Researcher: The target is a DUF2255 family protein from Chloroflexota bacterium.

Target sequence: MARETTLQRLRSSREVNITVKGRRSGRDISLPVWFVLDEGRSSLWLLPIRGSRSPWFRNLEADPQVRLEVGGESLSARASVQRDPAVVQDIVERFKARYTAREFERYYSGVDVAIEVPLSHGG

Starting antibody Fv, numbered sequentially along each chain: VH: EVQLVESGGGLVQPGGSLRLSCAASGFNLEYYEIHWVRQAPGKGLEWVAYIFPEAEKTSYADSVKGRFTISADTSKNTAYLQMNSLRAEDTAVYYCARALGFGGAGGGFALGYWGQGTLVTVSS VL: DIQMTQSPSSLSASVGDRVTITCRASQSIGNYLAWYQQKPGKAPKLLIYSASSLYSGVPSRFSGSRSGTDFTLTISSLQPEDFATYYCQQSSSSDTYTFGQGTKVEIK

Structure prediction before any mutation:
Amino acid sequence: MARETTLQRLRSSREVNITVKGRRSGRDISLPVWFVLDEGRSSLWLLPIRGSRSPWFRNLEADPQVRLEVGGESLSARASVQRDPAVVQDIVERFKARYTAREFERYYSGVDVAIEVPLSHGG
Amino acid sequence: EVQLVESGGGLVQPGGSLRLSCAASGFNLEYYEIHWVRQAPGKGLEWVAYIFPEAEKTSYADSVKGRFTISADTSKNTAYLQMNSLRAEDTAVYYCARALGFGGAGGGFALGYWGQGTLVTVSS
Amino acid sequence: DIQMTQSPSSLSASVGDRVTITCRASQSIGNYLAWYQQKPGKAPKLLIYSASSLYSGVPSRFSGSRSGTDFTLTISSLQPEDFATYYCQQSSSSDTYTFGQGTKVEIK
Repeated sequence: MARETTLQRLRSSREVNITVKGRRSGRDISLPVWFVLDEGRSSLWLLPIRGSRSPWFRNLEADPQVRLEVGGESLSARASVQRDPAVVQDIVERFKARYTAREFERYYSGVDVAIEVPLSHGG
Repeated sequence: EVQLVESGGGLVQPGGSLRLSCAASGFNLEYYEIHWVRQAPGKGLEWVAYIFPEAEKTSYADSVKGRFTISADTSKNTAYLQMNSLRAEDTAVYYCARALGFGGAGGGFALGYWGQGTLVTVSS
Repeated sequence: DIQMTQSPSSLSASVGDRVTITCRASQSIGNYLAWYQQKPGKAPKLLIYSASSLYSGVPSRFSGSRSGTDFTLTISSLQPEDFATYYCQQSSSSDTYTFGQGTKVEIK
């Protein structure tokens, strides 16, 4: 279960650092990513910049354990991949609402997957 | 630790070409914006170009469009600036810099890490 | 294109003085503004990002603020190591990143 301070830091941050295991090397690969909170589901959504072709997504597919870091807080969880086009489009619209359509389209293309990371320890 | 090391500067004639390299260590270059910023002798900073390899995105200052090409080899963790049709006004120290965060979003656009610079002199 | 007009172009000050440097954007850039310090022969160093956020390791005597399209860098009590040239930079546009012309802070 995420602590309230973790949720506050996520609400005030534009990025979260994620760490995934490299599928070939076994080493940790860390990068900052955009996200949107889904507080009703107690989860966080990610979109790989080039969809399923993004290298870090391929790593997550092989090992869905992901670590999130924001403002000195850390959380590990097992991610789930959503490929339903209706779900993916809904998450894309949430990203555009948070980051604007112009900033989203500045970097994102070919988005065909969305990734849900639970923030609850009940999982 | 994050490090950027530029190389490839030197003396070149007007109309000539030169390729600068920016070797990165301590981070995966693929997931960050890498910028070139130049400074002519006694002058201020001028942004030149950036590349964001993951997004397959580049952009250039108007003063260099059509003459300079930025690229990256993620397997070597190195960015490049190919400079063609060089002019005297291209004479400068060229710095490589990395943005703070993912894709330059929010405060991530600020250039938190800089190399030492490499001097390019365009003179006949 | 977004122009960044920095003023003054130079100033003379004594150790202990409060110093302010301004940068004005030709159009709205939100908080997409950074401040850099550069000493002769060295690469620039980031001081302030997002208009007012202090970068890690930068002394607290440095601060940034915004009023509309006007941005201010303040050094509350100038130290000997603060004699340098200061630049603002906008990052609002994905197509260009524009620096101001710089402000040289010299010993009086």

Structures and binding effects here are predicted by computation, not measured at the bench.

What happens with VH Y31T and F52I?

Modeller: The pair is predicted to weaken binding sharply. In the starting template, VH Y31 rests against target L31, and VH F52 against target I49 and Y107. Smaller side chains may cover these hydrophobic patches poorly, but the variant has no reliable pose to confirm it.

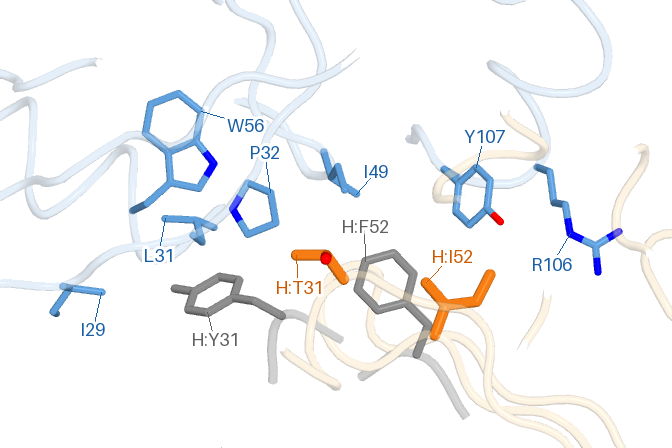
VH Y31T and F52I near target L31, I49 and Y107, with old side chains gray, new ones orange and target residues blue. Throughout, dashed lines are the polar contacts of just the one model drawn; the text counts only contacts that most of the models share.

Researcher: What about VH Y32W with VL Y32F and Y97F?

Modeller: Predicted binding is much weaker, and the pose uncertain. VH Y32 lies against target P32, VL Y97 hydrogen-bonds to target R106, and VL Y32 has no stable contact. Tryptophan's bulk or the missing VL Y97 hydroxyl could be responsible.

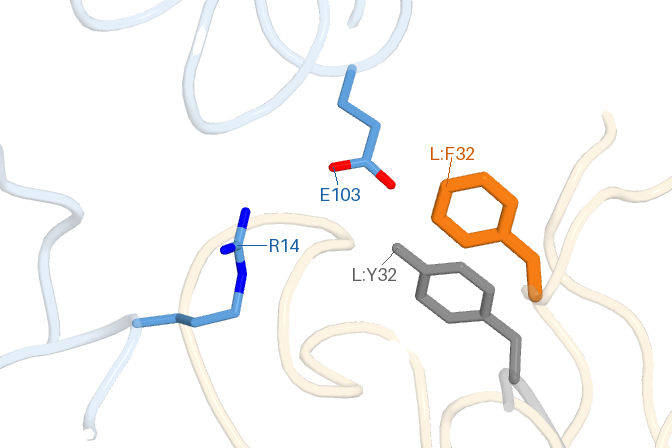
VL Y32F with target R14 and E103.

Researcher: And VH E56L with VL S92G?

Modeller: These are predicted to strengthen binding, and become the template. VH L56 gives up glutamate's salt bridge to target R50 but still lies against it, as arginine's aliphatic stem allows. VL 92 goes from grazing target R106 to a backbone hydrogen bond with target R102. Target R106 also trades VL S94 for VH Y50 as a packing partner. Either change could drive the gain.

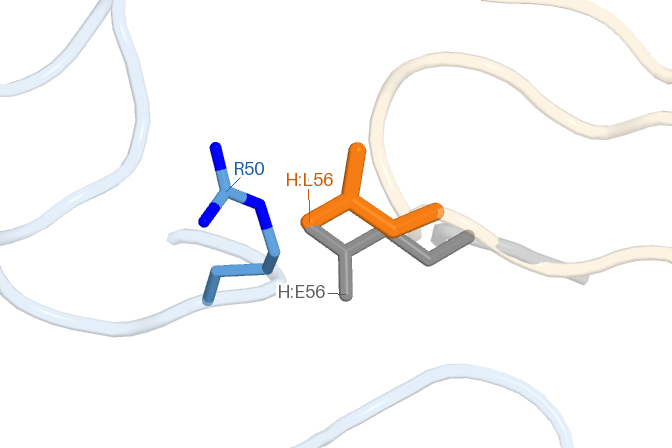
VH E56L beside target R50.

Researcher: How do VH Y32D and F109M fare?

Modeller: They are predicted to weaken binding greatly. Aspartate loses the tyrosine's contact with target P32. Methionine, in CDR-H3, retains target R106 and Y107 but not E103, and VH Y50 leaves target R106. Both sites may prefer broad rings.

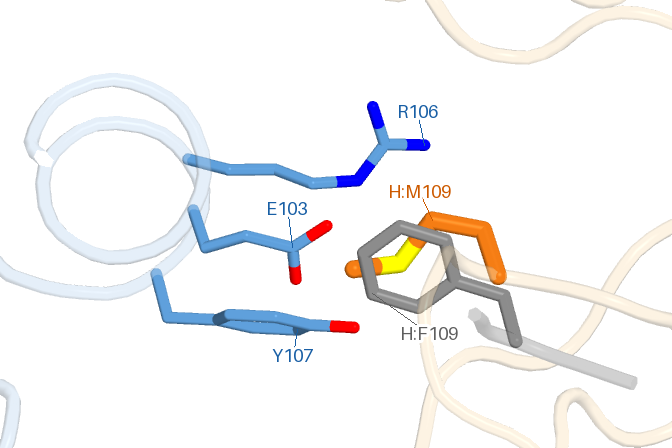
VH F109M with target E103, R106 and Y107.

Researcher: Suppose we take VH E33D and Y50R.

Modeller: Expect weaker binding. The shorter aspartate keeps the hydrogen bond to target Y107 but loses the salt bridge to target R106. VH R50 only brushes R106, where tyrosine nestled, and brings a like charge. Target R106 probably prefers the longer acid nearby, despite gaining a backbone hydrogen bond with VL S91.

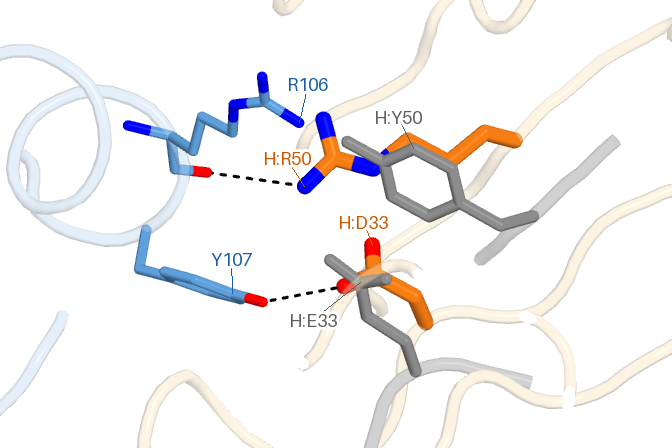
VH E33D and Y50R with target R106 and Y107.

Researcher: What of VH E54D and G104T with VL S94P?

Modeller: Together they are predicted to weaken binding. VH D54 keeps the backbone hydrogen bond to target R50 but loses packing against target I49 and a hydrogen bond to W56, perhaps for lack of reach. VH 104 and VL 94 lose faint contacts with target Y107 and R106, respectively.

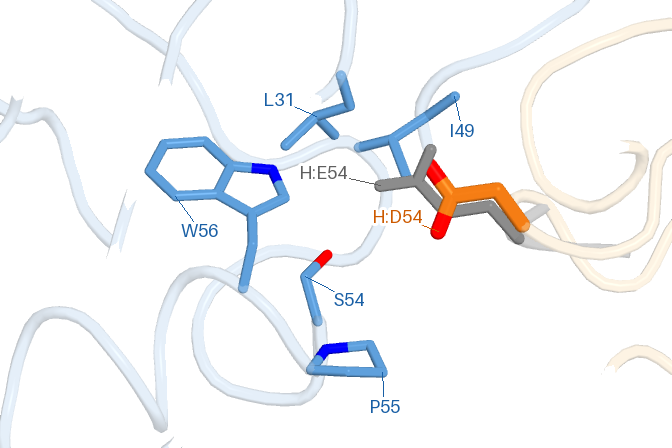
VH E54D near target I49 and W56.

Researcher: And VH L56G, F102S and F109Y?

Modeller: Predicted binding falls steeply. Glycine abandons target R50. VH S102 touches target P32 but loses phenylalanine's packing with W34 and I49, and the backbone hydrogen bond to E15. VH Y109 keeps target R106 and Y107 but drops E103. Lost hydrophobic surface is a likely cause.

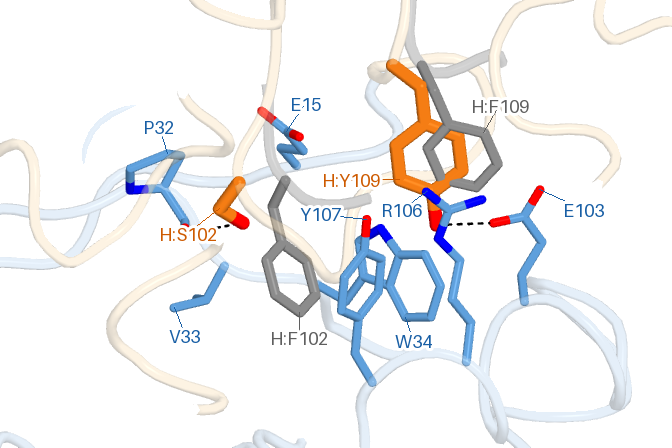
VH F102S and F109Y with target E15, P32, W34, E103, R106 and Y107.

Researcher: What do VH Y31V and VL D95P do?

Modeller: They are predicted to weaken binding severely, leaving no dependable pose. The template has VH Y31 against target L31 and a salt bridge from VL D95 to target R106. Valine removes the ring, while proline removes the charge and constrains CDR-L3; either might matter.

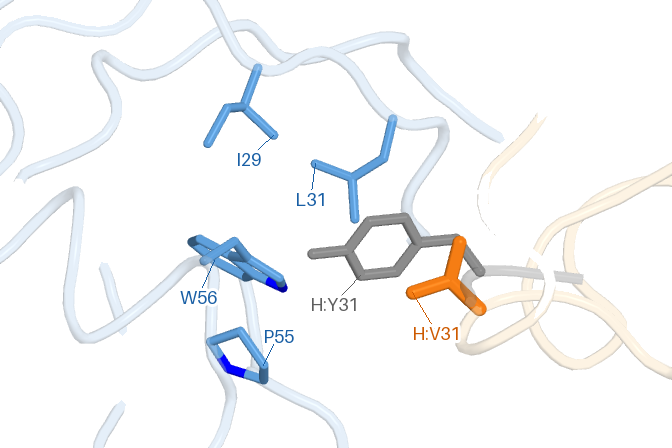
VH Y31V near target I29 and L31.

Researcher: How about VH E54Q and F102L?

Modeller: This variant is predicted to strengthen binding and takes over as the template. Glutamine matches glutamate's length, keeping target I49 and the backbone hydrogen bond to R50, though not the bond to W56. VH L102 keeps its backbone bond to target E15 and trades I49 for packing across E15, P32 and V33, alongside W34. VH A55 picks up target I49. Flexible leucine may fit better, though its effect isn't isolated.

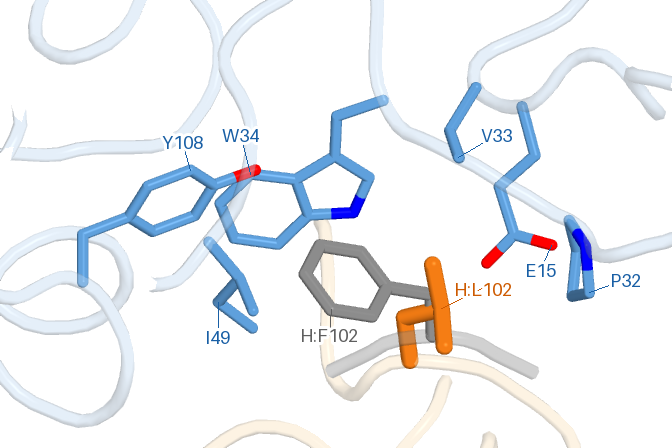
VH F102L with target E15, P32, V33, W34 and I49.

Researcher: What follows from VH L102D, G103D and F109L?

Modeller: A large predicted loss of binding, with no trustworthy pose. Acids replace the hydrophobic VH L102, which lies against target E15 and W34, and VH G103, which skims target E103, so repulsion is plausible. Leucine also removes the ring against target R106 and Y107.

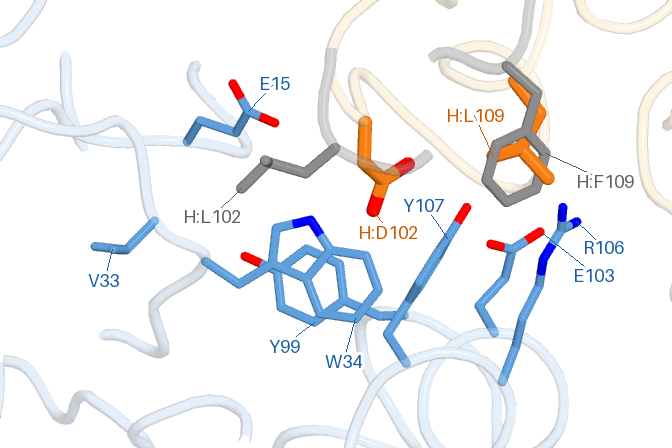
VH L102D and F109L with target E15, W34, E103, R106 and Y107.

Researcher: And VH E30S with VL S94N?

Modeller: Predicted binding is essentially unchanged, so the template stays. VH 30 loses only a glancing contact with target P55. VL 94 swaps a backbone hydrogen bond to target R106 for a light touch on R102, while VH K57 gains a bond to R106's backbone, possibly compensating.

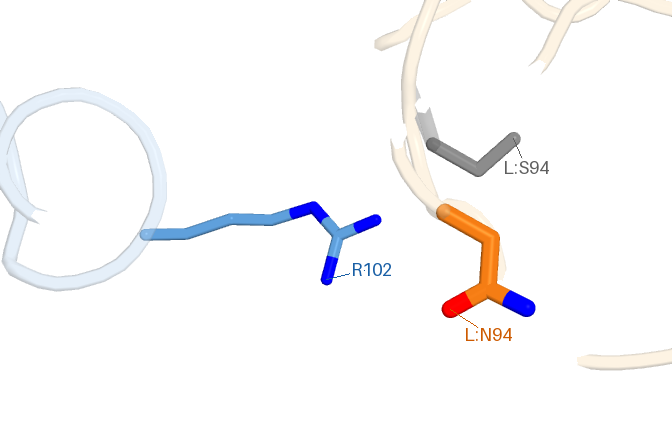
VL S94N beside target R102.

Researcher: What about VH L102V and VL D95G?

Modeller: They are predicted to weaken binding. Valine makes backbone hydrogen bonds to target E15 and W34, but its packing shrinks to P32, suggesting it is too short. VL 95 loses its now marginal contact with target R106, and VL S94 its backbone bond there.

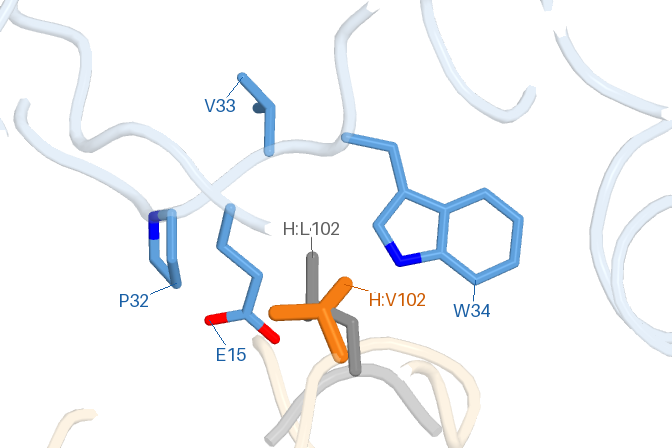
VH L102V with target E15, P32, V33 and W34.

Researcher: How do VH L100P and G106T with VL G92W compare?

Modeller: They are predicted to strengthen binding, and form the new template. Where glycine made no lasting contact, VH T106 leans on target R14 and hydrogen-bonds to E15. VL W92 goes beyond glycine's grazing of target R106, lying against R102 and bonding to it through the backbone; aromatic rings suit arginine. VH 100 stays off the target, though proline may stiffen CDR-H3. Elsewhere, VH Y50 and A55 lose packing while VH K57 and VL S94 engage target R106. Credit can't be divided among the changes.

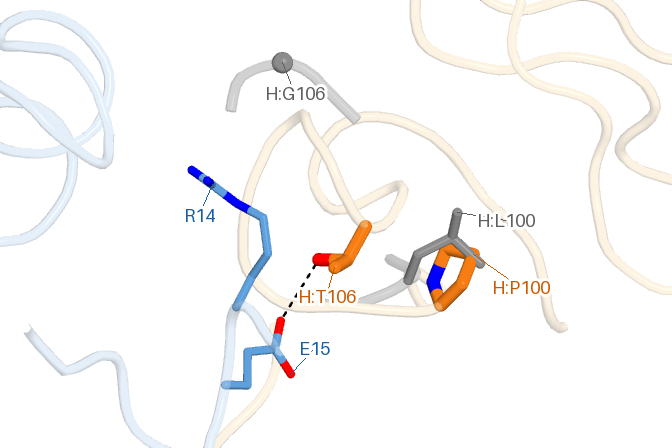
VH G106T and L100P with target R14 and E15, the old binder overlaid on the new pose.

Researcher: And VH Y50H and G103E with VL Y97H?

Modeller: Binding is predicted to weaken considerably. Glutamate at VH 103 presses against target E15, and their like charges probably outweigh a new backbone hydrogen bond. Neither histidine holds target R106, which VH Y50 brushed and VL Y97 hydrogen-bonded. VH K57, L102 and G104 lose contacts too.

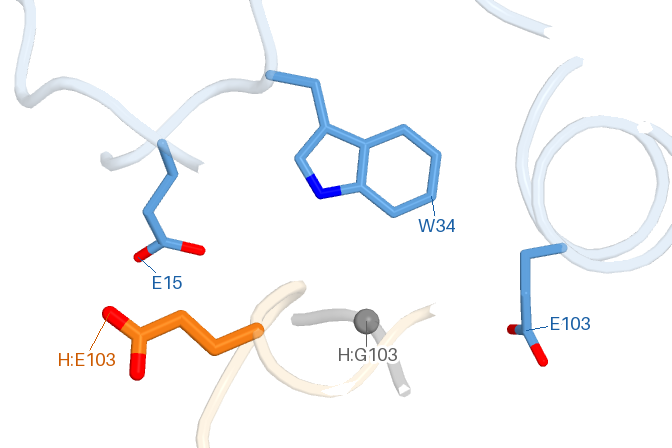
VH G103E with target E15, W34 and E103.

Researcher: What happens with VH Q54R and L102F?

Modeller: The pair is predicted to weaken binding. Arginine keeps glutamine's contacts and adds target L31 and a hydrogen bond to P32's backbone. Phenylalanine holds target E15 but trades P32 for W34. These contacts don't explain the decline.

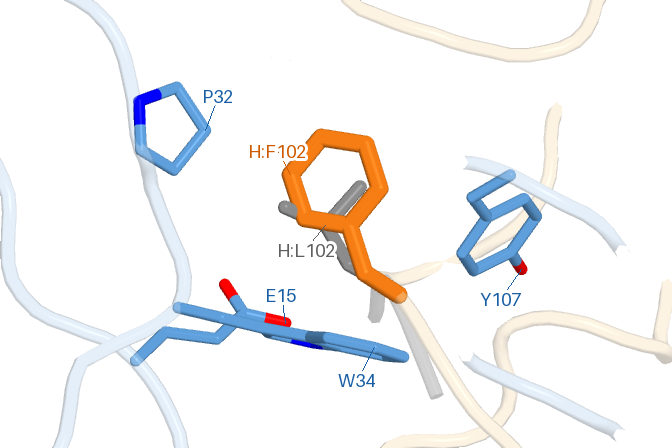
VH L102F with target E15, P32 and W34.

Researcher: Which design comes out best overall?

Modeller: The template carrying VH E54Q, E56L, L100P, F102L and G106T with VL S92W. It is predicted to bind far more strongly than the start, with a confidently modelled interface.

Final sequence: VH: EVQLVESGGGLVQPGGSLRLSCAASGFNLEYYEIHWVRQAPGKGLEWVAYIFPQALKTSYADSVKGRFTISADTSKNTAYLQMNSLRAEDTAVYYCARAPGLGGATGGFALGYWGQGTLVTVSS VL: DIQMTQSPSSLSASVGDRVTITCRASQSIGNYLAWYQQKPGKAPKLLIYSASSLYSGVPSRFSGSRSGTDFTLTISSLQPEDFATYYCQQSWSSDTYTFGQGTKVEIK

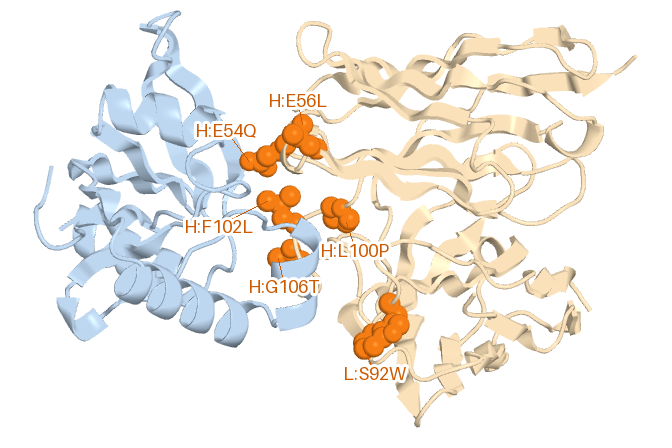
The final complex, with the target pale blue, the binder pale orange and side chains that differ from the start as orange spheres.

Researcher: What does this target want from a binder?

Modeller: With the caveat that changes come in groups, the predictions favor surrounding the target's helical R106 and Y107 with a long acid at VH 33, phenylalanines at VH 52 and 109, and a tyrosine hydroxyl at VL 97. Tyrosines at VH 31 and 32 suit the target's L31–P32 strand, as leucine does at VH 102 beside target P32 and E15. They also favor glutamine at VH 54 by target I49, leucine at VH 56 against target R50, tryptophan at VL 92 against target R102, and a small polar threonine at VH 106 by target R14 and E15.

They disfavor shrinking the aromatic anchors, shortening the acid at VH 33, putting side chains smaller than leucine at VH 102, and placing acids at VH 102 or 103 near target E15.